Student: This site on a DUF924 domain-containing protein from Alphaproteobacteria mixes acidic and basic side chains with aromatic rings and small helical residues. How does a minibinder cover such varied chemistry?

Target: MTDTVTPEGINRFWLDEVGEEGWYARSDDLDETIRQRFQPAWARAADLVPGWATTPEGALAGLILTDQFPRNMFREDARAFDTDPLARSLAREAIANGFHLRIEPPGRQFFYLPFEHSEDLADQERAVSLFAEFMPGENLRHAELHRDAIARFGRFPWRNAALNRVPTAAESRVMEAGGYGALVSGKLSLADV

Starting binder: SIDIAEIVEMFANGEITFEELKEAFKEAREEYKKMKEEGDDSEETKELKKALIEYGRMFYPDI

This is the structural model for those sequences.
């Protein structure tokens, strides 16, 4: 017996059932729902996603499956990042095909977030450029903050624990101040660490 | 109602701790959930939703 996961099912779940207010909230119930419904599909993403990625909606679903859902399923766990290279590859092709322009904000952001989630500075500059052109405002501000963290540290300090990385003193100061939240609020400036 | 922007500013100014900020967000999220379950579509509910979206990323940088 197999529950068939489809692009339409993923998009309806994430965009309509969960909605934007749920994307930025920690919920154990939501995370468990995502694990139960989508973890088997995630495990097969490399096989499924190429066929989905022939349409804007299929590419969106592939990006949500590979970039977003692992972050819900695997909190504080290195597995959250295992399919990031696949997500970036999918995003590059989907954007080159113009698919991101066929998806309205706020869902459009999922085409760009794989680059914002990269610890590579060139990917970060790409994310900033994409958000500046196609989704300016708060999304751009967050892209700029992520880029600045990579420019300063070469990596995200808030991933060190999940990736079993020994933090530097400067990274520890960021985390002690409240991590990314300290940067967003202005409590801490990267220039001061 | 909970004023999220004010609480975020208090955190930025050192008037409350990060743990206190997290607790205030948890309370705001529970309040919003209750309002939504009750079918409340007031301006207050809409403003709370916007604030939760705008500031929620403070805790989840990988979203």
């Amino acid at each position: 017996m197999t529950d068939t996961v489809t692009p339409e099912g993923i998009n309806r779940f994430w965009l309509d059932e969960v909605g934007e207010e749920g994307w930025y909230a920690r919920s154990d119930d939501l995370d468990e729902t995502i694990r139960q419904r989508f973890q088997p599909a995630w495990a097969r993403a490399a096989d499924l996603v190429p066929g989905w990625a022939t349409t804007p909606e299929g590419a969106l679903a592939g990006l949500i499956l590979t970039d977003q859902f692992p972050r819900n399923m695997f909190r504080e766990d290195a597995r959250a990042f295992d399919t990031d290279p696949l997500a970036r590859s999918l995003a590059r092709e989907a954007i080159a095909n113009g698919f991101h322009l066929r998806i309205e904000p706020p869902g459009r952001q999922f085409f760009y977030l794989p680059f914002e989630h990269s610890e590579d500075l060139a990917d970060q500059e790409r994310a900033v450029s994409l958000f500046a052109e196609f989704m300016p405002g708060e999304n751009l501000r967050h892209a700029e903050l992520h880029r600045d963290a990579i420019a300063r540290f070469g990596r995200f300090p808030w991933r060190n624990a999940a990736l079993n990385r020994v933090p530097t003193a400067a990274e520890s100061r960021v985390m002690e101040a409240g991590g990314y939240g300290a940067l967003v609020s202005g409590k801490l400036s990267l220039a001061d660490v | 109602s909970i004023d999220i922007a004010e609480i975020v500013e208090m955190f930025a100014n050192g008037e409350i701790t990060f743990e206190e900020l997290k607790e205030a967000f948890k309370e705001a999220r529970e309040e919003y959930k209750k309002m939504k379950e009750e079918g409340d579509d007031s301006e207050e509910t809409k403003e709370l939703k916007k604030a939760l979206i705008e500031y929620g990323r403070m805790f989840y940088p990988d979203i």

Tutor: Take the changes step by step, comparing each design with the running best. All structures and outcomes here are computed, with nothing measured at the bench.

Student: What about F18N with M58E? Binder Phe18 rests on target Gly178, while Met58 lies against target Gly181 and Val184, with a backbone hydrogen bond to Gly181.

Tutor: The modelled interface deteriorates sharply. The binder shifts, Asn18 has no lasting contact, and Glu58 only grazes the target. A carboxylate probably suits that nonpolar patch poorly, though either change could contribute.

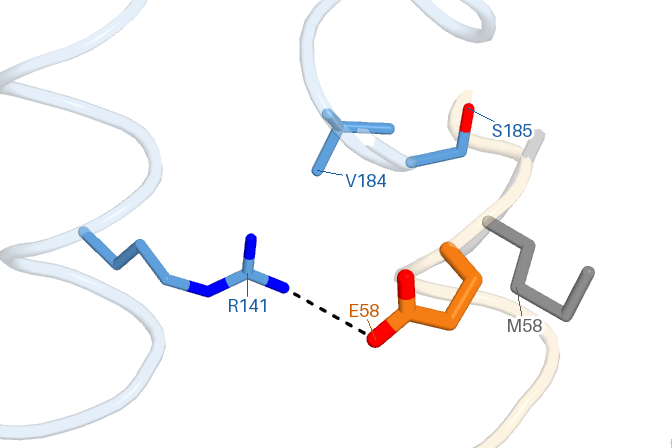
M58E near target Arg141, Val184 and Ser185, with the old binder overlaid on the new pose: old side chain gray, new orange, target residues blue. In every panel, a dashed line is a polar contact in that particular model; the text follows the consensus of the predictions, so the two can differ.

Student: And F11Y with I53S? Binder Phe11 covers target Ala182, Ser185 and Lys187; Ile53 touches target Glu20, Glu21 and Tyr24.

Tutor: This pair is predicted to impair binding severely. Tyr11 hydrogen-bonds to the backbone of target Ala177 but leaves Ala182, and Ser53 keeps only Glu20. The new bond apparently cannot repay the lost nonpolar packing.

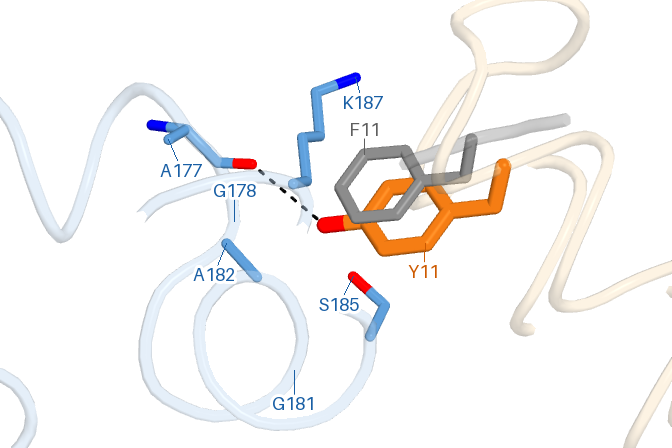
F11Y beside target Ala177, Ala182, Ser185 and Lys187.

Student: Take K49R with I53V. Binder Lys49 forms a salt bridge with target Glu21, which Ile53 also touches.

Tutor: The modelled interface holds about level, so the running best stays. Arg49 preserves the bridge, and Val53 keeps target Glu20 and Glu21 while losing Tyr24. Similar chemistry seems sufficient.

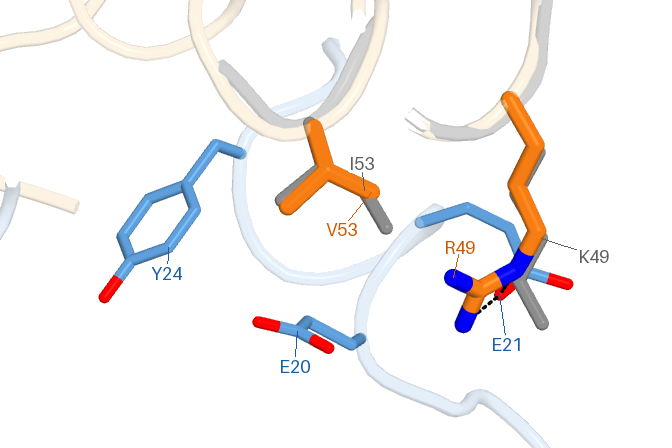
I53V and K49R by target Glu20, Glu21 and Tyr24.

Student: How about M58Q with I63E? Besides Met58 on its patch, this involves binder Ile63, which touches target Trp23 and Tyr24 and bonds to His117 through its backbone.

Tutor: Together they are predicted to impair binding. Gln58 retains methionine's contacts. Glu63 gains a salt bridge to target Arg75 but loses Trp23 and His117, and binder Asp62 loses its bridge to target Arg71. Polar replacements may cost more than the new bridge returns.

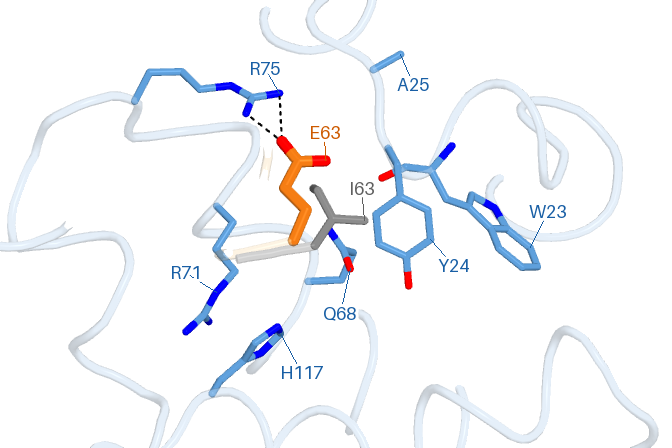
I63E among target Trp23, Tyr24, Arg71, Arg75 and His117.

Student: Suppose M58L replaces that methionine, alongside R57K. Binder Arg57 lies against target Tyr24 and His142 and pairs with Glu116.

Tutor: Predicted binding is essentially unchanged. Leu58 reproduces methionine's contacts, and Lys57 still touches both rings without the salt bridge, suggesting that bridge is dispensable.

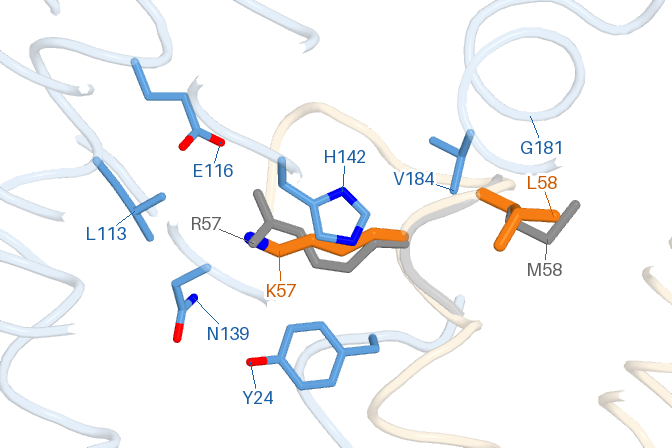
R57K and M58L with target Tyr24, Glu116, His142, Gly181 and Val184.

Student: What do F11D and K49N do? Binder Phe11 sits on target Ala182, Ser185 and Lys187, and Lys49 pairs with target Glu21.

Tutor: The modelled interface deteriorates. Asp11 forms a salt bridge with Lys187 but gives up the ring's packing, while Asn49 hardly reaches Glu21. An exposed ion pair competes with water, so it probably cannot cover both losses.

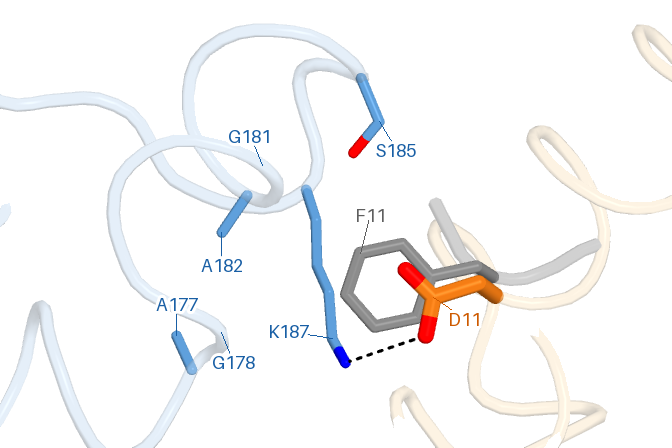
F11D near target Ala182, Ser185 and Lys187.

Student: And R29E with R57Y? Binder Arg29 touches target Ala25; Arg57 meets target Tyr24, His142 and Glu116.

Tutor: They are predicted to impair binding. Glu29 only brushes the target, Tyr57 keeps the rings but not Glu116, and the bridge from binder Asp62 to target Arg71 disappears. Lys57 also lacked the Glu116 bridge, so removing two positive charges near acidic target residues is a likelier explanation.

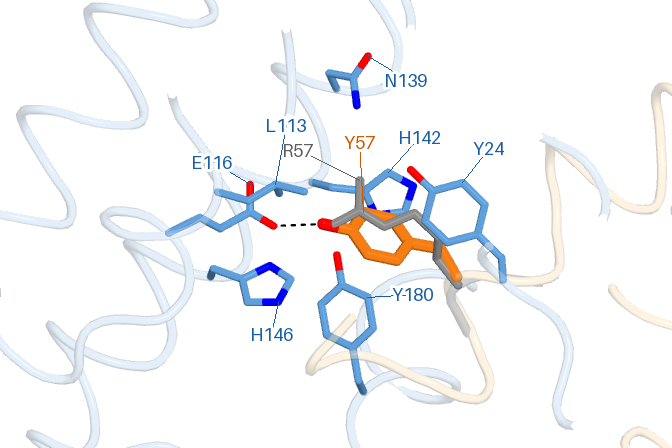
R57Y among target Tyr24, Glu116, Asn139 and His142.

Student: Consider A12L with E54Q. Binder Ala12 touches target Ser185, and Glu54 sits against target Glu138, a like charge.

Tutor: Here the modelled interface deteriorates. Leu12 still touches Ser185, but Gln54 has no steady partner. The pose moves, and binder Pro61 loses target His146 and Trp158. Extra bulk at position 12 may displace the binder, or the contact at 54 may matter despite the repulsion.

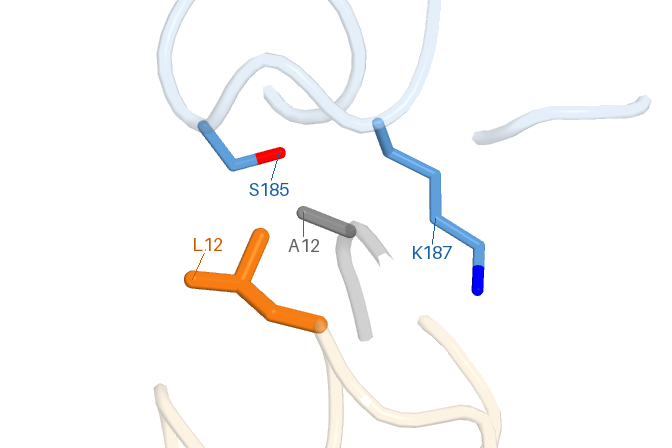
A12L beside target Ser185 and Lys187.

Student: What about G14I with D62E? Binder Gly14 skims target Lys187. Asp62 forms salt bridges with target Arg71 and Arg159, and its backbone bonds to Arg71 and His117.

Tutor: The pair is predicted to impair binding. Ile14 adds no real contact, and Glu62 loses those bridges and bonds. With the charge unchanged, the extra methylene probably spoils the fit.

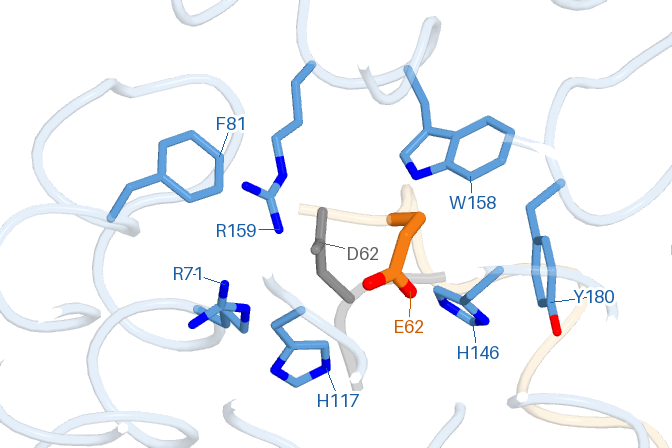
D62E among target Arg71, His117, Trp158 and Arg159.

Student: How do F11L and L52V fare? Binder Phe11 spans its three target residues, while Leu52 has no consistent contact.

Tutor: The modelled interface deteriorates. Val52 reaches target Glu21, but Leu11 scarcely meets target Ser185, the binder shifts, and its Lys49 bridge breaks. Leucine may lack the broad, flat face this spot needs.

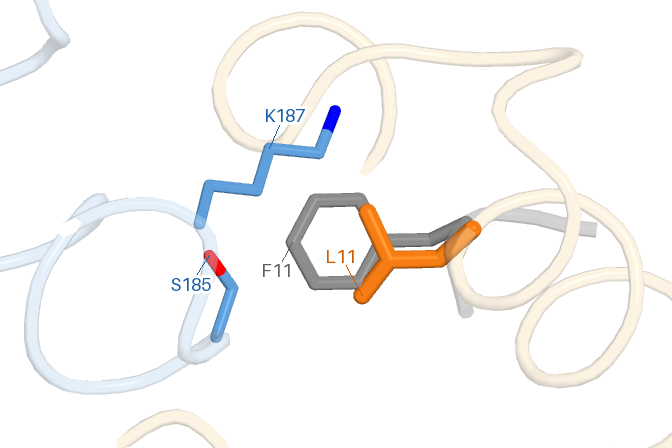
F11L near target Ser185 and Lys187, with the old binder overlaid on the new pose.

Student: Now F18D with I53M. Binder Phe18 covers target Gly178, and Ile53 meets target Glu20, Glu21 and Tyr24.

Tutor: Predicted binding stays about the same. Asp18 only grazes Gly178 and Met53 keeps just Glu20, while binder Tyr32 gains a hydrogen bond to Glu21. Position 18 looks tolerant, which points toward M58E as the costlier change in the first step.

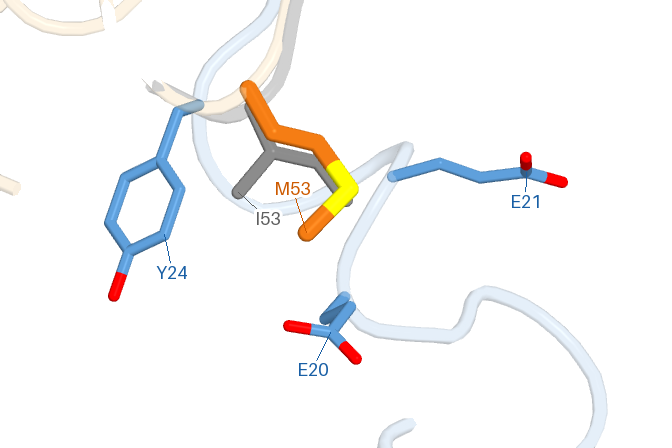
I53M by target Glu20, Glu21 and Tyr24.

Student: And A12Q with E54S, where binder Ala12 meets target Ser185 and Glu54 meets target Glu138?

Tutor: These changes are predicted to impair binding. Gln12 adds a hydrogen bond to the Ser185 backbone, but Ser54 hardly reaches Glu138. Again a larger residue at 12 accompanies lost packing at 54, so the two causes cannot be separated.

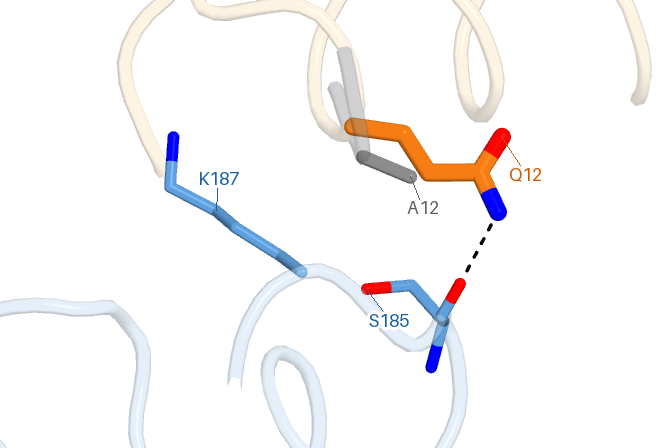
A12Q beside target Ser185 and Lys187.

Student: What if F11D comes with G14D? Binder Phe11 lies on target Lys187 and its neighbors, and Gly14 just skims that lysine.

Tutor: The modelled interface deteriorates. Neither aspartate holds a contact, the pose shifts, and binder Ala12 and Phe18 lose their partners. Nearby charge apparently cannot replace the ring as an anchor.

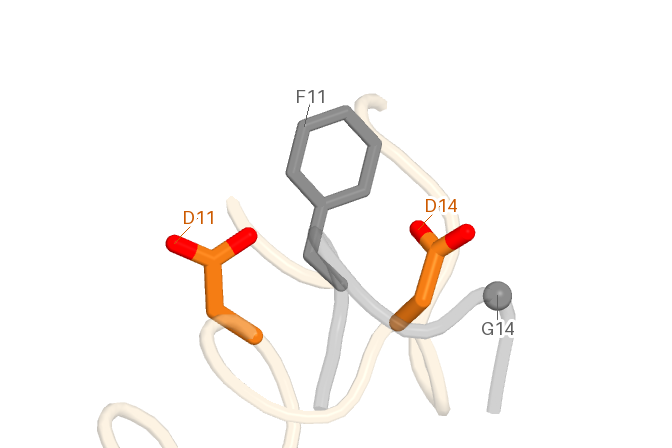
F11D and G14D, with no target residue close enough to be drawn.

Student: Take I4L with E54Y. Binder Ile4 makes no regular target contact, and Glu54 faces target Glu138.

Tutor: This step is predicted to improve binding, and both changes enter the running best. Tyr54 lies against Glu138 and hydrogen-bonds to it, while Leu4 stays off the interface. Tyrosine probably helps by removing repulsion while keeping contact, which glutamine and serine did not, though it is never tried alone.

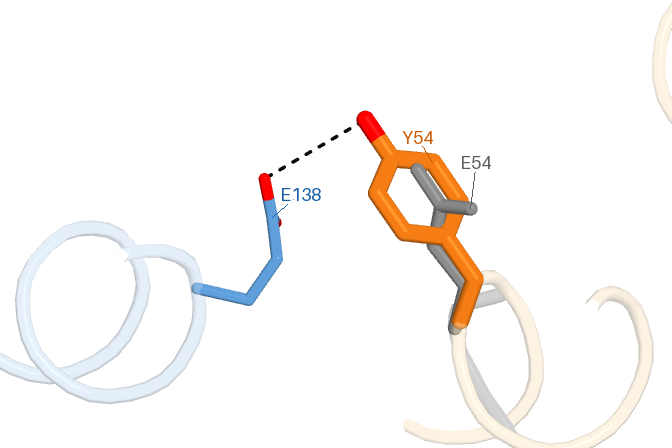
E54Y next to target Glu138.

Student: On that design, what about F18I with M58F? Binder Phe18 touches target Gly178, and Met58 touches target Gly181 and Val184.

Tutor: The modelled interface improves, and both changes are kept. Ile18 still meets Gly178. Phe58 retains the backbone bond to Gly181 and spreads across target His142, Val184 and Ser185, while binder Arg57 gains a hydrogen bond to target Asn139. Broader packing plausibly outweighs the loss of Tyr54's hydrogen bond and of binder Pro61's contacts with target His146 and Trp158.

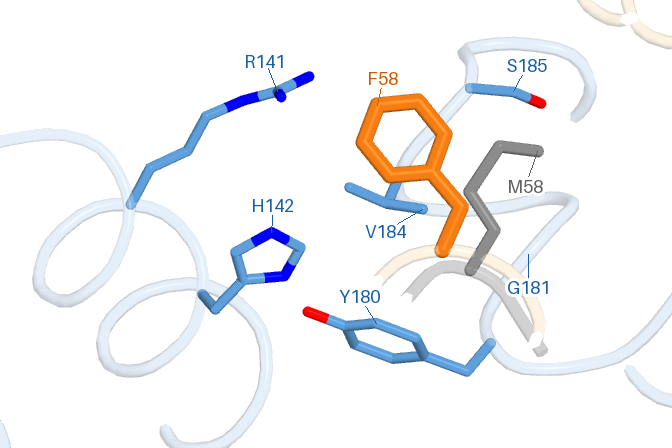
M58F among target His142, Gly181, Val184 and Ser185.

Student: Which design is best overall?

Tutor: The one carrying I4L, F18I, E54Y and M58F. It is predicted to bind far better than the start, with a confidently modelled interface.

Final binder: SIDLAEIVEMFANGEITIEELKEAFKEAREEYKKMKEEGDDSEETKELKKALIYYGRFFYPDI

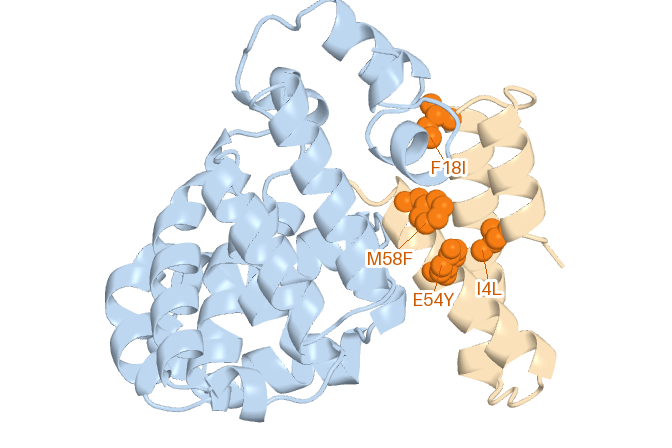
The whole final complex, with the target pale blue, the binder pale orange and side chains that differ from the start as orange spheres.

Student: So what does this target want from a binder?

Tutor: Since the changes come in pairs, individual preferences are inferences. The predictions favor phenylalanine at binder position 11, over target Ala182, Ser185 and Lys187, and a large nonpolar residue at 58, best phenylalanine, over target His142 and Val184. They favor tyrosine at 54 against target Glu138, a nonpolar residue at 53 by target Glu20, and long basic side chains at 49 and 57, by target Glu21 and Tyr24 respectively. Position 18 is forgiving.

They also favor keeping binder Ala12, Arg29, Asp62 and Ile63, although the last two rearrange to meet target His146 in the final model. They argue against acidic residues at 11 or 58, lengthening Asp62, and giving up packing for a lone hydrogen bond or salt bridge.